Reshaping a nanobody against Veg protein

The starting design was a 117-residue nanobody (VHH) that had no reliably predicted position on its target, the Veg protein of Eubacteriales. All structures and effects of sequence changes described here were computed, not measured.

Target: MRKIVHGYQSAKLAISELKGLPMTFRINRGRNRFQYFSGVVEDIYPNIFTIRTDDEIQPVLSFSYNDLLTKNVQVQRPK

Starting design: EVQLVESGGGLVQTGGSLRLSCTASGSGANLDFMGWYRQVPGTQYELVAGIGKVGSTIYEDSVKGRFTISRDNAKNTLYLQMNSLKPEDTGMYYCAGQTVENLPPSWGQGTQVTVSS

Co-folded model of the target and the binder:
């Protein structure tokens, strides 16, 4: 695969279109441990986006767009 | 796996117009992001314009107001209308697309755009 800087911009545009839509997300907690949660993309900032969850302790999670590119956070869509 | 096939490139005079098309086919052709990238001689690839599934767009500053990206989701086809073309727009134009679940992009083979003085 050729190295192109564009992946950041395309990830930002793609995730921004999910704003307001309920989705399932998978996050990498390290050591190949994955956690799934339900949430809604809420805010889109230049370098990060936020997801609102139902978790009382962490109701809002923040991720960079690079977290999508590296699959530290991954969107799961219904089939 | 997605296959992307570009068309519409060619030779045009400064000030002219071209319309590029790119058709996606195969499994996974329902792409969340599609875009046009170009490589001009001696430079790296740059995103010229991109469009999301519901119509959100981004444009590189040098093409804003001259180029229009659009897509027809029913036909899995991406378009780039290029107006007021300049010699600086000369380059190989590539269609690329991806999903939010799998972000490494799929690429077409490219179509040459040449703008003469």
């Amino acid at each position: 695969m050729r190295k192109i800087v564009h992946g950041y911009q395309s990830a930002k545009l793609a995730i921004s279109e999910l704003k307001g839509l309920p989705m399932t997300f998978r996050i990498n907690r390290g050591r190949n441990r994955f956690q799934y949660f339900s949430g809604v993309v809420e805010d889109i900032y230049p370098n990060i986006f936020t997801i609102r969850t139902d978790d009382e302790i962490q109701p809002v999670l923040s991720f960079s767009y690079n977290d999508l590119l590296t699959k530290n956070v991954q969107v799961q869509r219904p089939k | 796996e997605v296959q992307l096939v570009e068309s519409g490139g060619g030779l045009v005079q400064t000030g002219g117009s071209l319309r590029l098309s790119c058709t996606a086919s195969g499994s996974g052709a329902n792409l969340d992001f599609m875009g046009w990238y170009r490589q001009v001689p001696g430079t790296q690839y740059e995103l010229v314009a991109g469009i999301g599934k519901v119509g959100s767009t981004i444009y590189e500053d040098s093409v804003k107001g001259r180029f229009t990206i659009s897509r027809d989701n029913a036909k899995n086809t991406l378009y780039l209308q290029m107006n007021s073309l300049k010699p600086e727009d000369t380059g190989m134009y590539y269609c690329a697309g991806q999903t939010v679940e799998n972000l490494p992009p799929s690429w077409g083979q490219g179509t040459q755009v040449t703008v003469s003085s």

Residues are numbered sequentially along each chain, not by an antibody scheme. Every swap was made in the binder, and each mutant was compared with its parent, the best design up to that point.

1. With S56T, the binder was predicted to hold the target much as before. In CDR2, T56 lay against the target's L13 and E17 and hydrogen-bonded to E17 through both backbone and side chain. The parent offered no settled pose for comparison, and serine stayed.

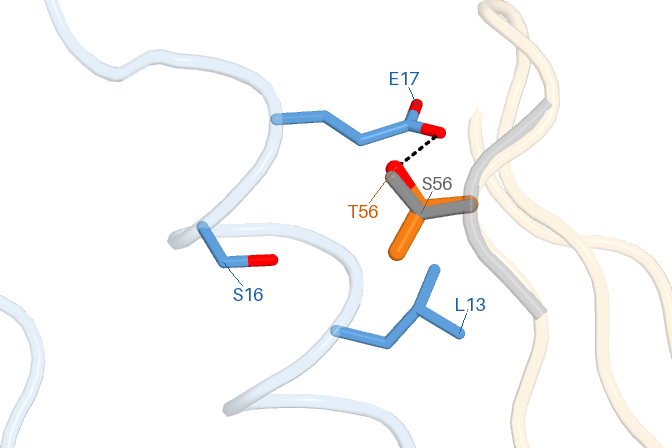
S56T beside target L13, S16 and E17, with the old side chain gray, the new one orange and target residues blue. These views use one predicted model apiece and draw its polar contacts as dashes; only those that persist from model to model count as bonds in the text.

2. Mutant E101K was computed to be affinity-lowering. It reversed a charge in CDR3, but neither design could be placed reliably, so no contact explained the loss. Glutamate was retained.

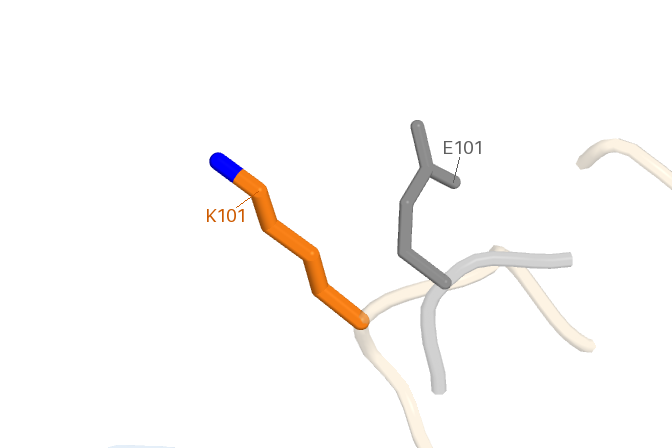
E101K, with the old binder laid onto the new pose and no target residue near enough to draw.

3. When the binder took on K53R+N102D+L103F, predicted binding improved. A defined pose emerged: in CDR3, D102 formed a salt bridge with the target's K71, and F103 settled onto a hydrophobic patch of target A11, A14, L68 and L69. In CDR2, R53 bonded through its backbone to target E17, though it sat near the like charge of target R77. The charge pair and the ring plausibly helped, but no swap was tested alone. All three were carried forward.

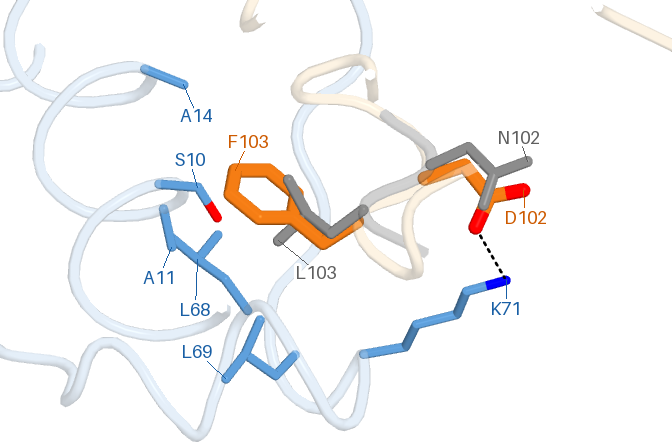
L103F and N102D with target A11, A14, L68, L69 and K71.

4. Per the model, F33G probably impaired recognition of the target. In CDR1, F33 had covered S10 and L13 on a target helix, whereas glycine made no lasting contact. Binder S56 also left target L13, and E101 lost its salt bridge to target R77. The ring seemed to steady the wider interface, and it stayed.

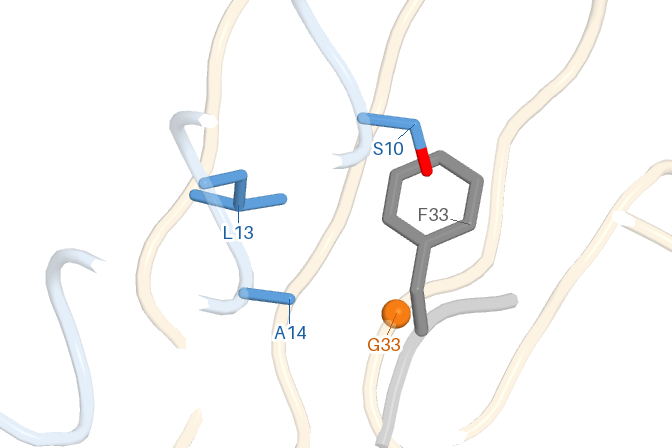
F33G beside target S10, L13 and A14.

5. Introduced into the parent, P104T produced a large gain in predicted binding. Neither residue at this CDR3 position touched the target consistently, so contacts did not explain the result. Removing proline's backbone constraint may have let the neighboring D102 and F103 sit better. The mutant became the parent.

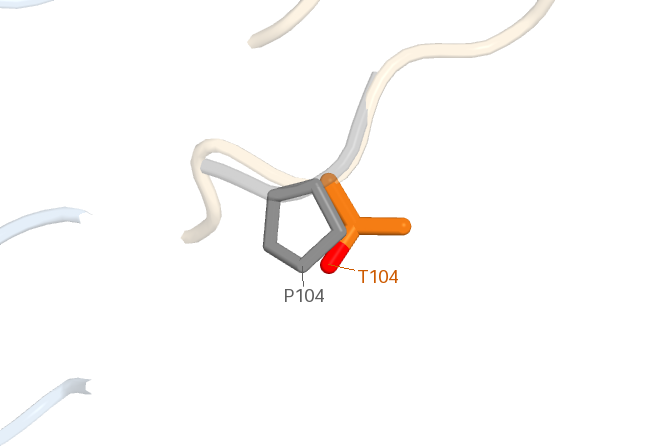
P104T, with no target residue near enough to draw.

6. With Q98L, the binder was expected to bind about as well as before. In CDR3, Q98 had hydrogen-bonded to the target's S10, while leucine only grazed target S10 and A14. Trading a polar bond for slight nonpolar contact apparently came out even, and the parent stood.

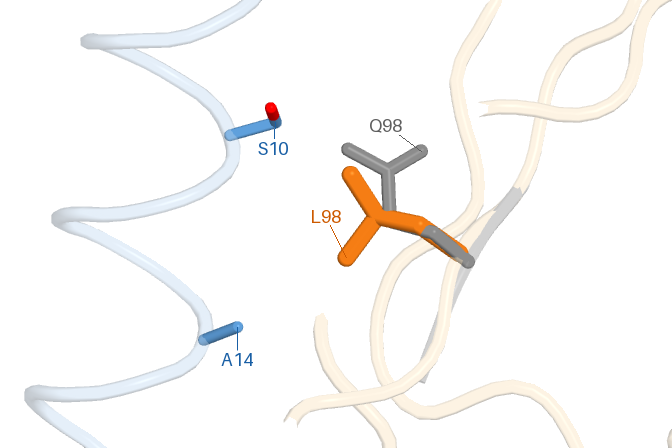
Q98L beside target S10 and A14.

7. Mutant P105L was predicted to be affinity-enhancing. This CDR3 proline had made no lasting contact, but leucine brushed the target's V5 and S10. Binder framework residue Y45 also gained a backbone-to-backbone hydrogen bond with target I4. Since leucine's own contact was light, the benefit may have come from better seating of the target's N-terminal stretch. The swap was kept.

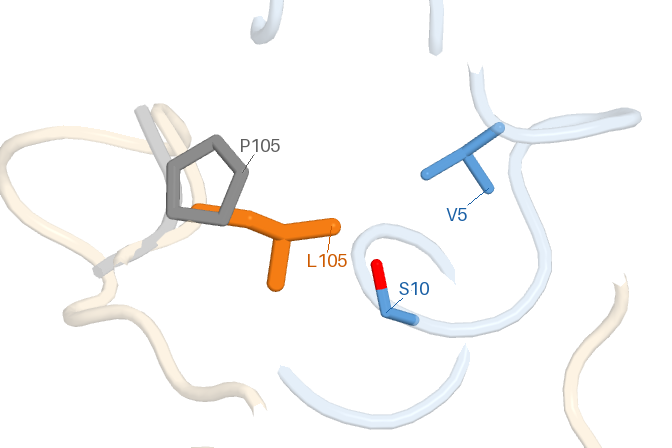
P105L beside target V5 and S10.

8. When the binder took on F33I+G52Q+V54F, the result was a severe loss of predicted binding. In the parent, F33 covered target S10 and L13, while in CDR2, G52 lay just against target L13 and E17, and V54 held E17. The mutant had no dependable pose. Larger CDR2 side chains may have crowded the helix, but their effect could not be separated from the loss of F33. The set was discarded.

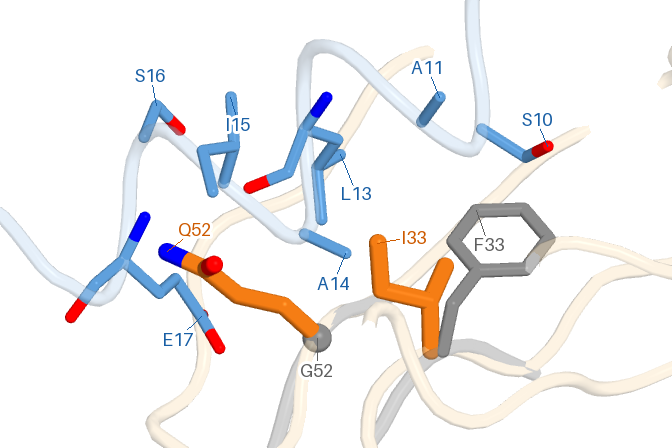
F33I and G52Q laid onto the parent's pose, with target residues including S10, L13, A14 and E17.

9. Per the model, F33N+V54Y+E101W probably impaired recognition greatly. N33 bonded to the backbone of target S10 and lay against L13 and A14, while Y54 preserved valine's contacts with target E17. W101 spread over target V75, R77 and P78 but could not replace glutamate's salt bridge to R77. Binder D32 lost its bridge to R77 too, and framework Y37 and Y45 lost contacts with target V5 and I4. The new packing apparently did not repay these losses, and the parent stood.

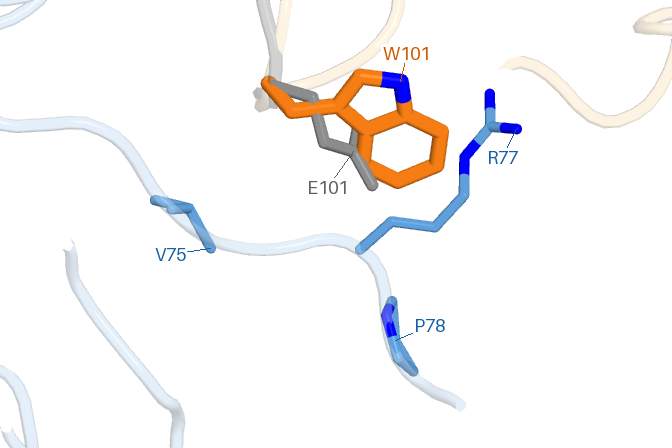
E101W with target V75, R77 and P78.

10. Introduced into the current parent, Q98L produced a gain in computed binding. Leucine again gave up the hydrogen bond to target S10 for a light touch on S10 and A14. This time binder D102 added a backbone bond to target K71 and F103 reached target I15, although V100 and E101 lost contacts with target V75 and Q74, respectively. Only P105L distinguished this parent from that of mutant 6, suggesting that the value of L98 depended on the rest of CDR3. The swap was adopted.

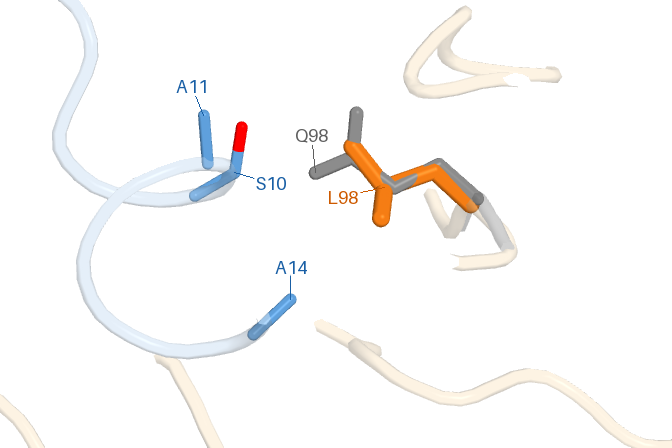
Q98L beside target S10, A11 and A14.

11. With F33D+T57V+F103I, the binder was predicted to bind far less avidly. D33 hydrogen-bonded to target S10 but put a charge against the nonpolar L13. I103 touched target A11, L68 and L69, missing the A14 and I15 that the ring had reached. In CDR2, V57 merely skimmed target L13, as threonine had. Losing both aromatic rings was a plausible cause, though framework contacts also rearranged. None of the swaps was kept.

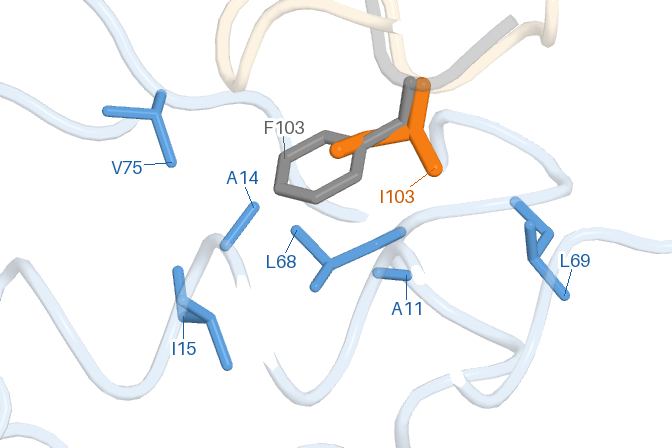
F103I among target A11, A14, I15, L68, L69 and V75.

12. Mutant I58Q+V100Y+F103Y was modelled as strongly affinity-lowering. In the parent, I58 of CDR2 rested on target Q9 and L13, V100 of CDR3 on target A14 and L18, and F103 on its hydrophobic patch. The mutant could not be placed with confidence. Added polarity and bulk may have suited these largely nonpolar surfaces poorly, and the set was dropped.

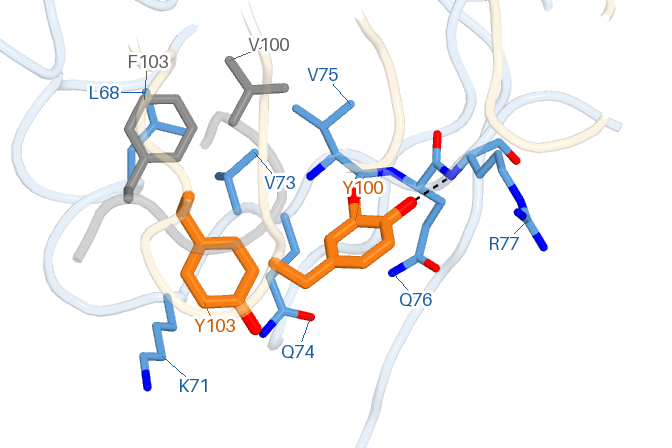
F103Y and V100Y with target residues including L68, K71, V75 and R77.

13. When the binder took on D32S+F33I+S56T, predicted binding fell sharply. In CDR1, S32 lost aspartate's salt bridge to target R77 and only grazed target E17. I33 still lay on the helix and T56 kept serine's contacts, but binder Y45 lost contacts with target K3 and I4, and Y37 moved from target V5 to H6 and S10. S56T alone had been neutral in an earlier background, which tentatively implicated the CDR1 swaps. The parent was retained.

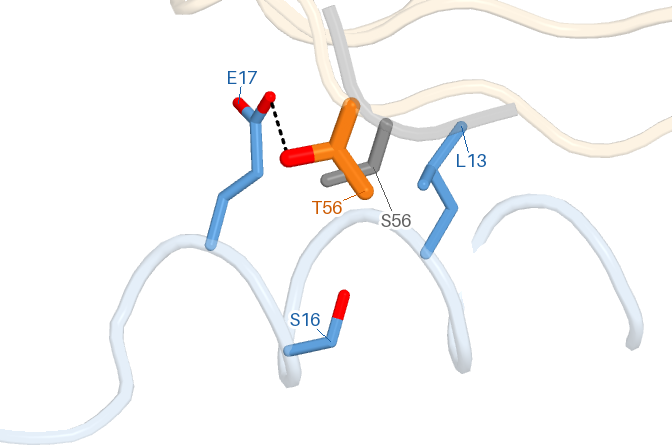
S56T beside target L13, S16 and E17.

14. Per the model, G52Y+G55K+V100D probably damaged recognition severely. The two CDR2 glycines had lain near target E17, with G55 bonding to it through the backbone, and V100 had covered target A14 and L18. No reliable pose remained. Crowding in CDR2 and a charge on a nonpolar surface were both possible causes, and the mutant was set aside.

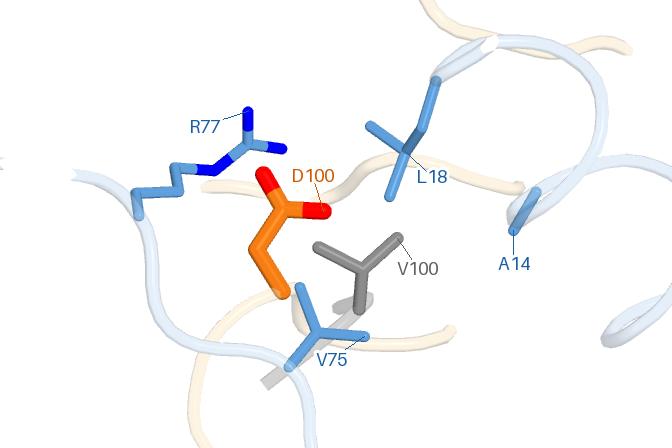
V100D laid onto the parent's pose, with target A14, L18, V75 and R77.

15. Introduced into the parent, I58F produced no net change in predicted binding. Phenylalanine kept isoleucine's contact with target Q9 but not with L13, while binder Q44 gained a hydrogen bond to target H6. These changes may have offset each other, and isoleucine stayed.

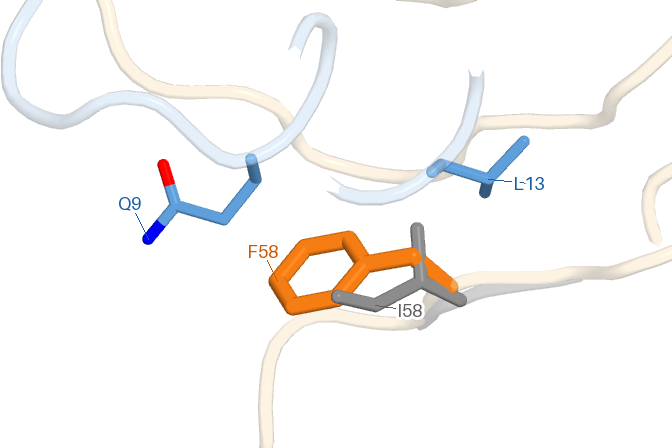
I58F beside target Q9 and L13.

16. With L98W+E101W+L105R, the binder was expected to bind much more weakly. W98 and R105 each hydrogen-bonded to target S10, which the leucines had only brushed, and W101 lay across target M23 and V75 through P78. However, the pose shifted, and both D32 and E101 lost their salt bridges to target R77. As in mutant 9, broader packing seemed a poor substitute for those charge pairs. The swaps were rejected.

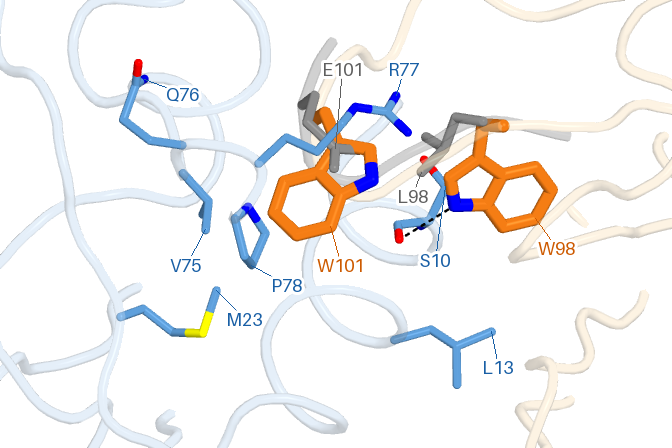
E101W and L98W with target residues including S10, M23, V75 and R77.

17. Mutant G52F+G55H+V100Y was computed to lower affinity greatly. F52 pressed on target A14 and E17, H55 lost glycine's backbone bond to E17, and Y100 extended valine's contacts to target V75. The binder moved, taking F33 off target S10 and L13 and Y37 off target V5. The added bulk probably prevented the earlier close fit, and the parent stood.

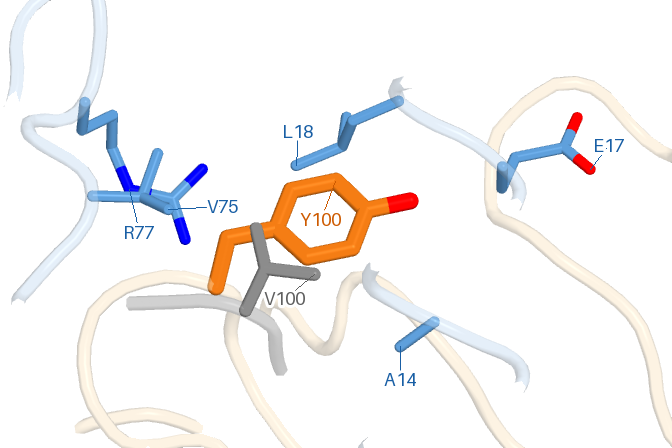
V100Y with target A14, E17, L18, V75 and R77.

18. When the binder took on N30S, predicted binding was essentially unchanged. Neither residue at this CDR1 position made lasting contact with the target, consistent with a site outside the interface. Asparagine was retained.

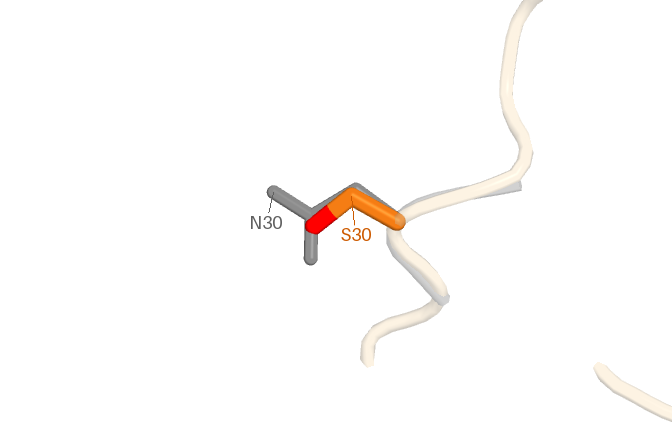
N30S, with no target residue near enough to draw.

The best design was mutant 10, carrying K53R+Q98L+N102D+L103F+P104T+P105L. It was predicted to bind far better than the starting design, with a confidently modelled interface.

Final design: EVQLVESGGGLVQTGGSLRLSCTASGSGANLDFMGWYRQVPGTQYELVAGIGRVGSTIYEDSVKGRFTISRDNAKNTLYLQMNSLKPEDTGMYYCAGLTVEDFTLSWGQGTQVTVSS

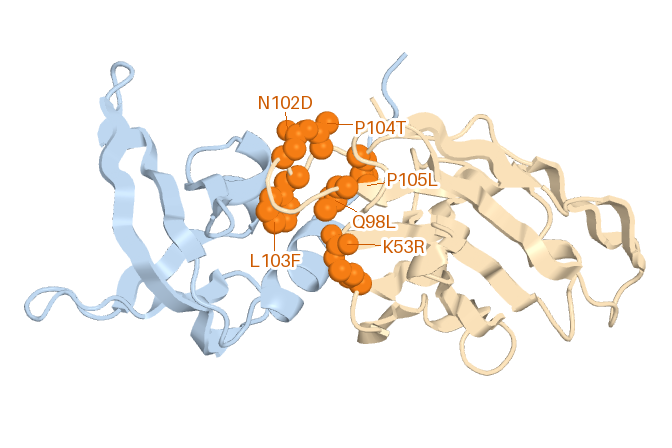
The final complex, with the target pale blue, the binder pale orange and side chains that differ from the start as orange spheres.

The predictions favored a binder that covered the target's helical face with well-fitted nonpolar side chains: F33 on target S10 and L13, V100 on target A14 and L18, and F103 on target A11, A14, I15 and L68. Binder position 58 accepted isoleucine or phenylalanine. A compact CDR2, with glycines at 52 and 55, held target E17 through the backbone of residues 53 to 56 and the hydroxyl of S56. Acidic side chains met the target's positive charges, D32 and E101 pairing with R77, and D102 with K71. Framework Y37, Y45, Y94 and W107 held the target's N-terminal stretch.

The predictions also favored threonine at 104 and leucine at 105 over proline, and leucine at 98 once L105 was present, although these residues made little or no contact. They disfavored glycine at 33 and, in the starting design, lysine at 101. On the less direct evidence of combined swaps, the other changes to avoid were bulk at 52 and 55, large or charged residues at 100, replacement of either interface phenylalanine, and loss of the acids facing target R77.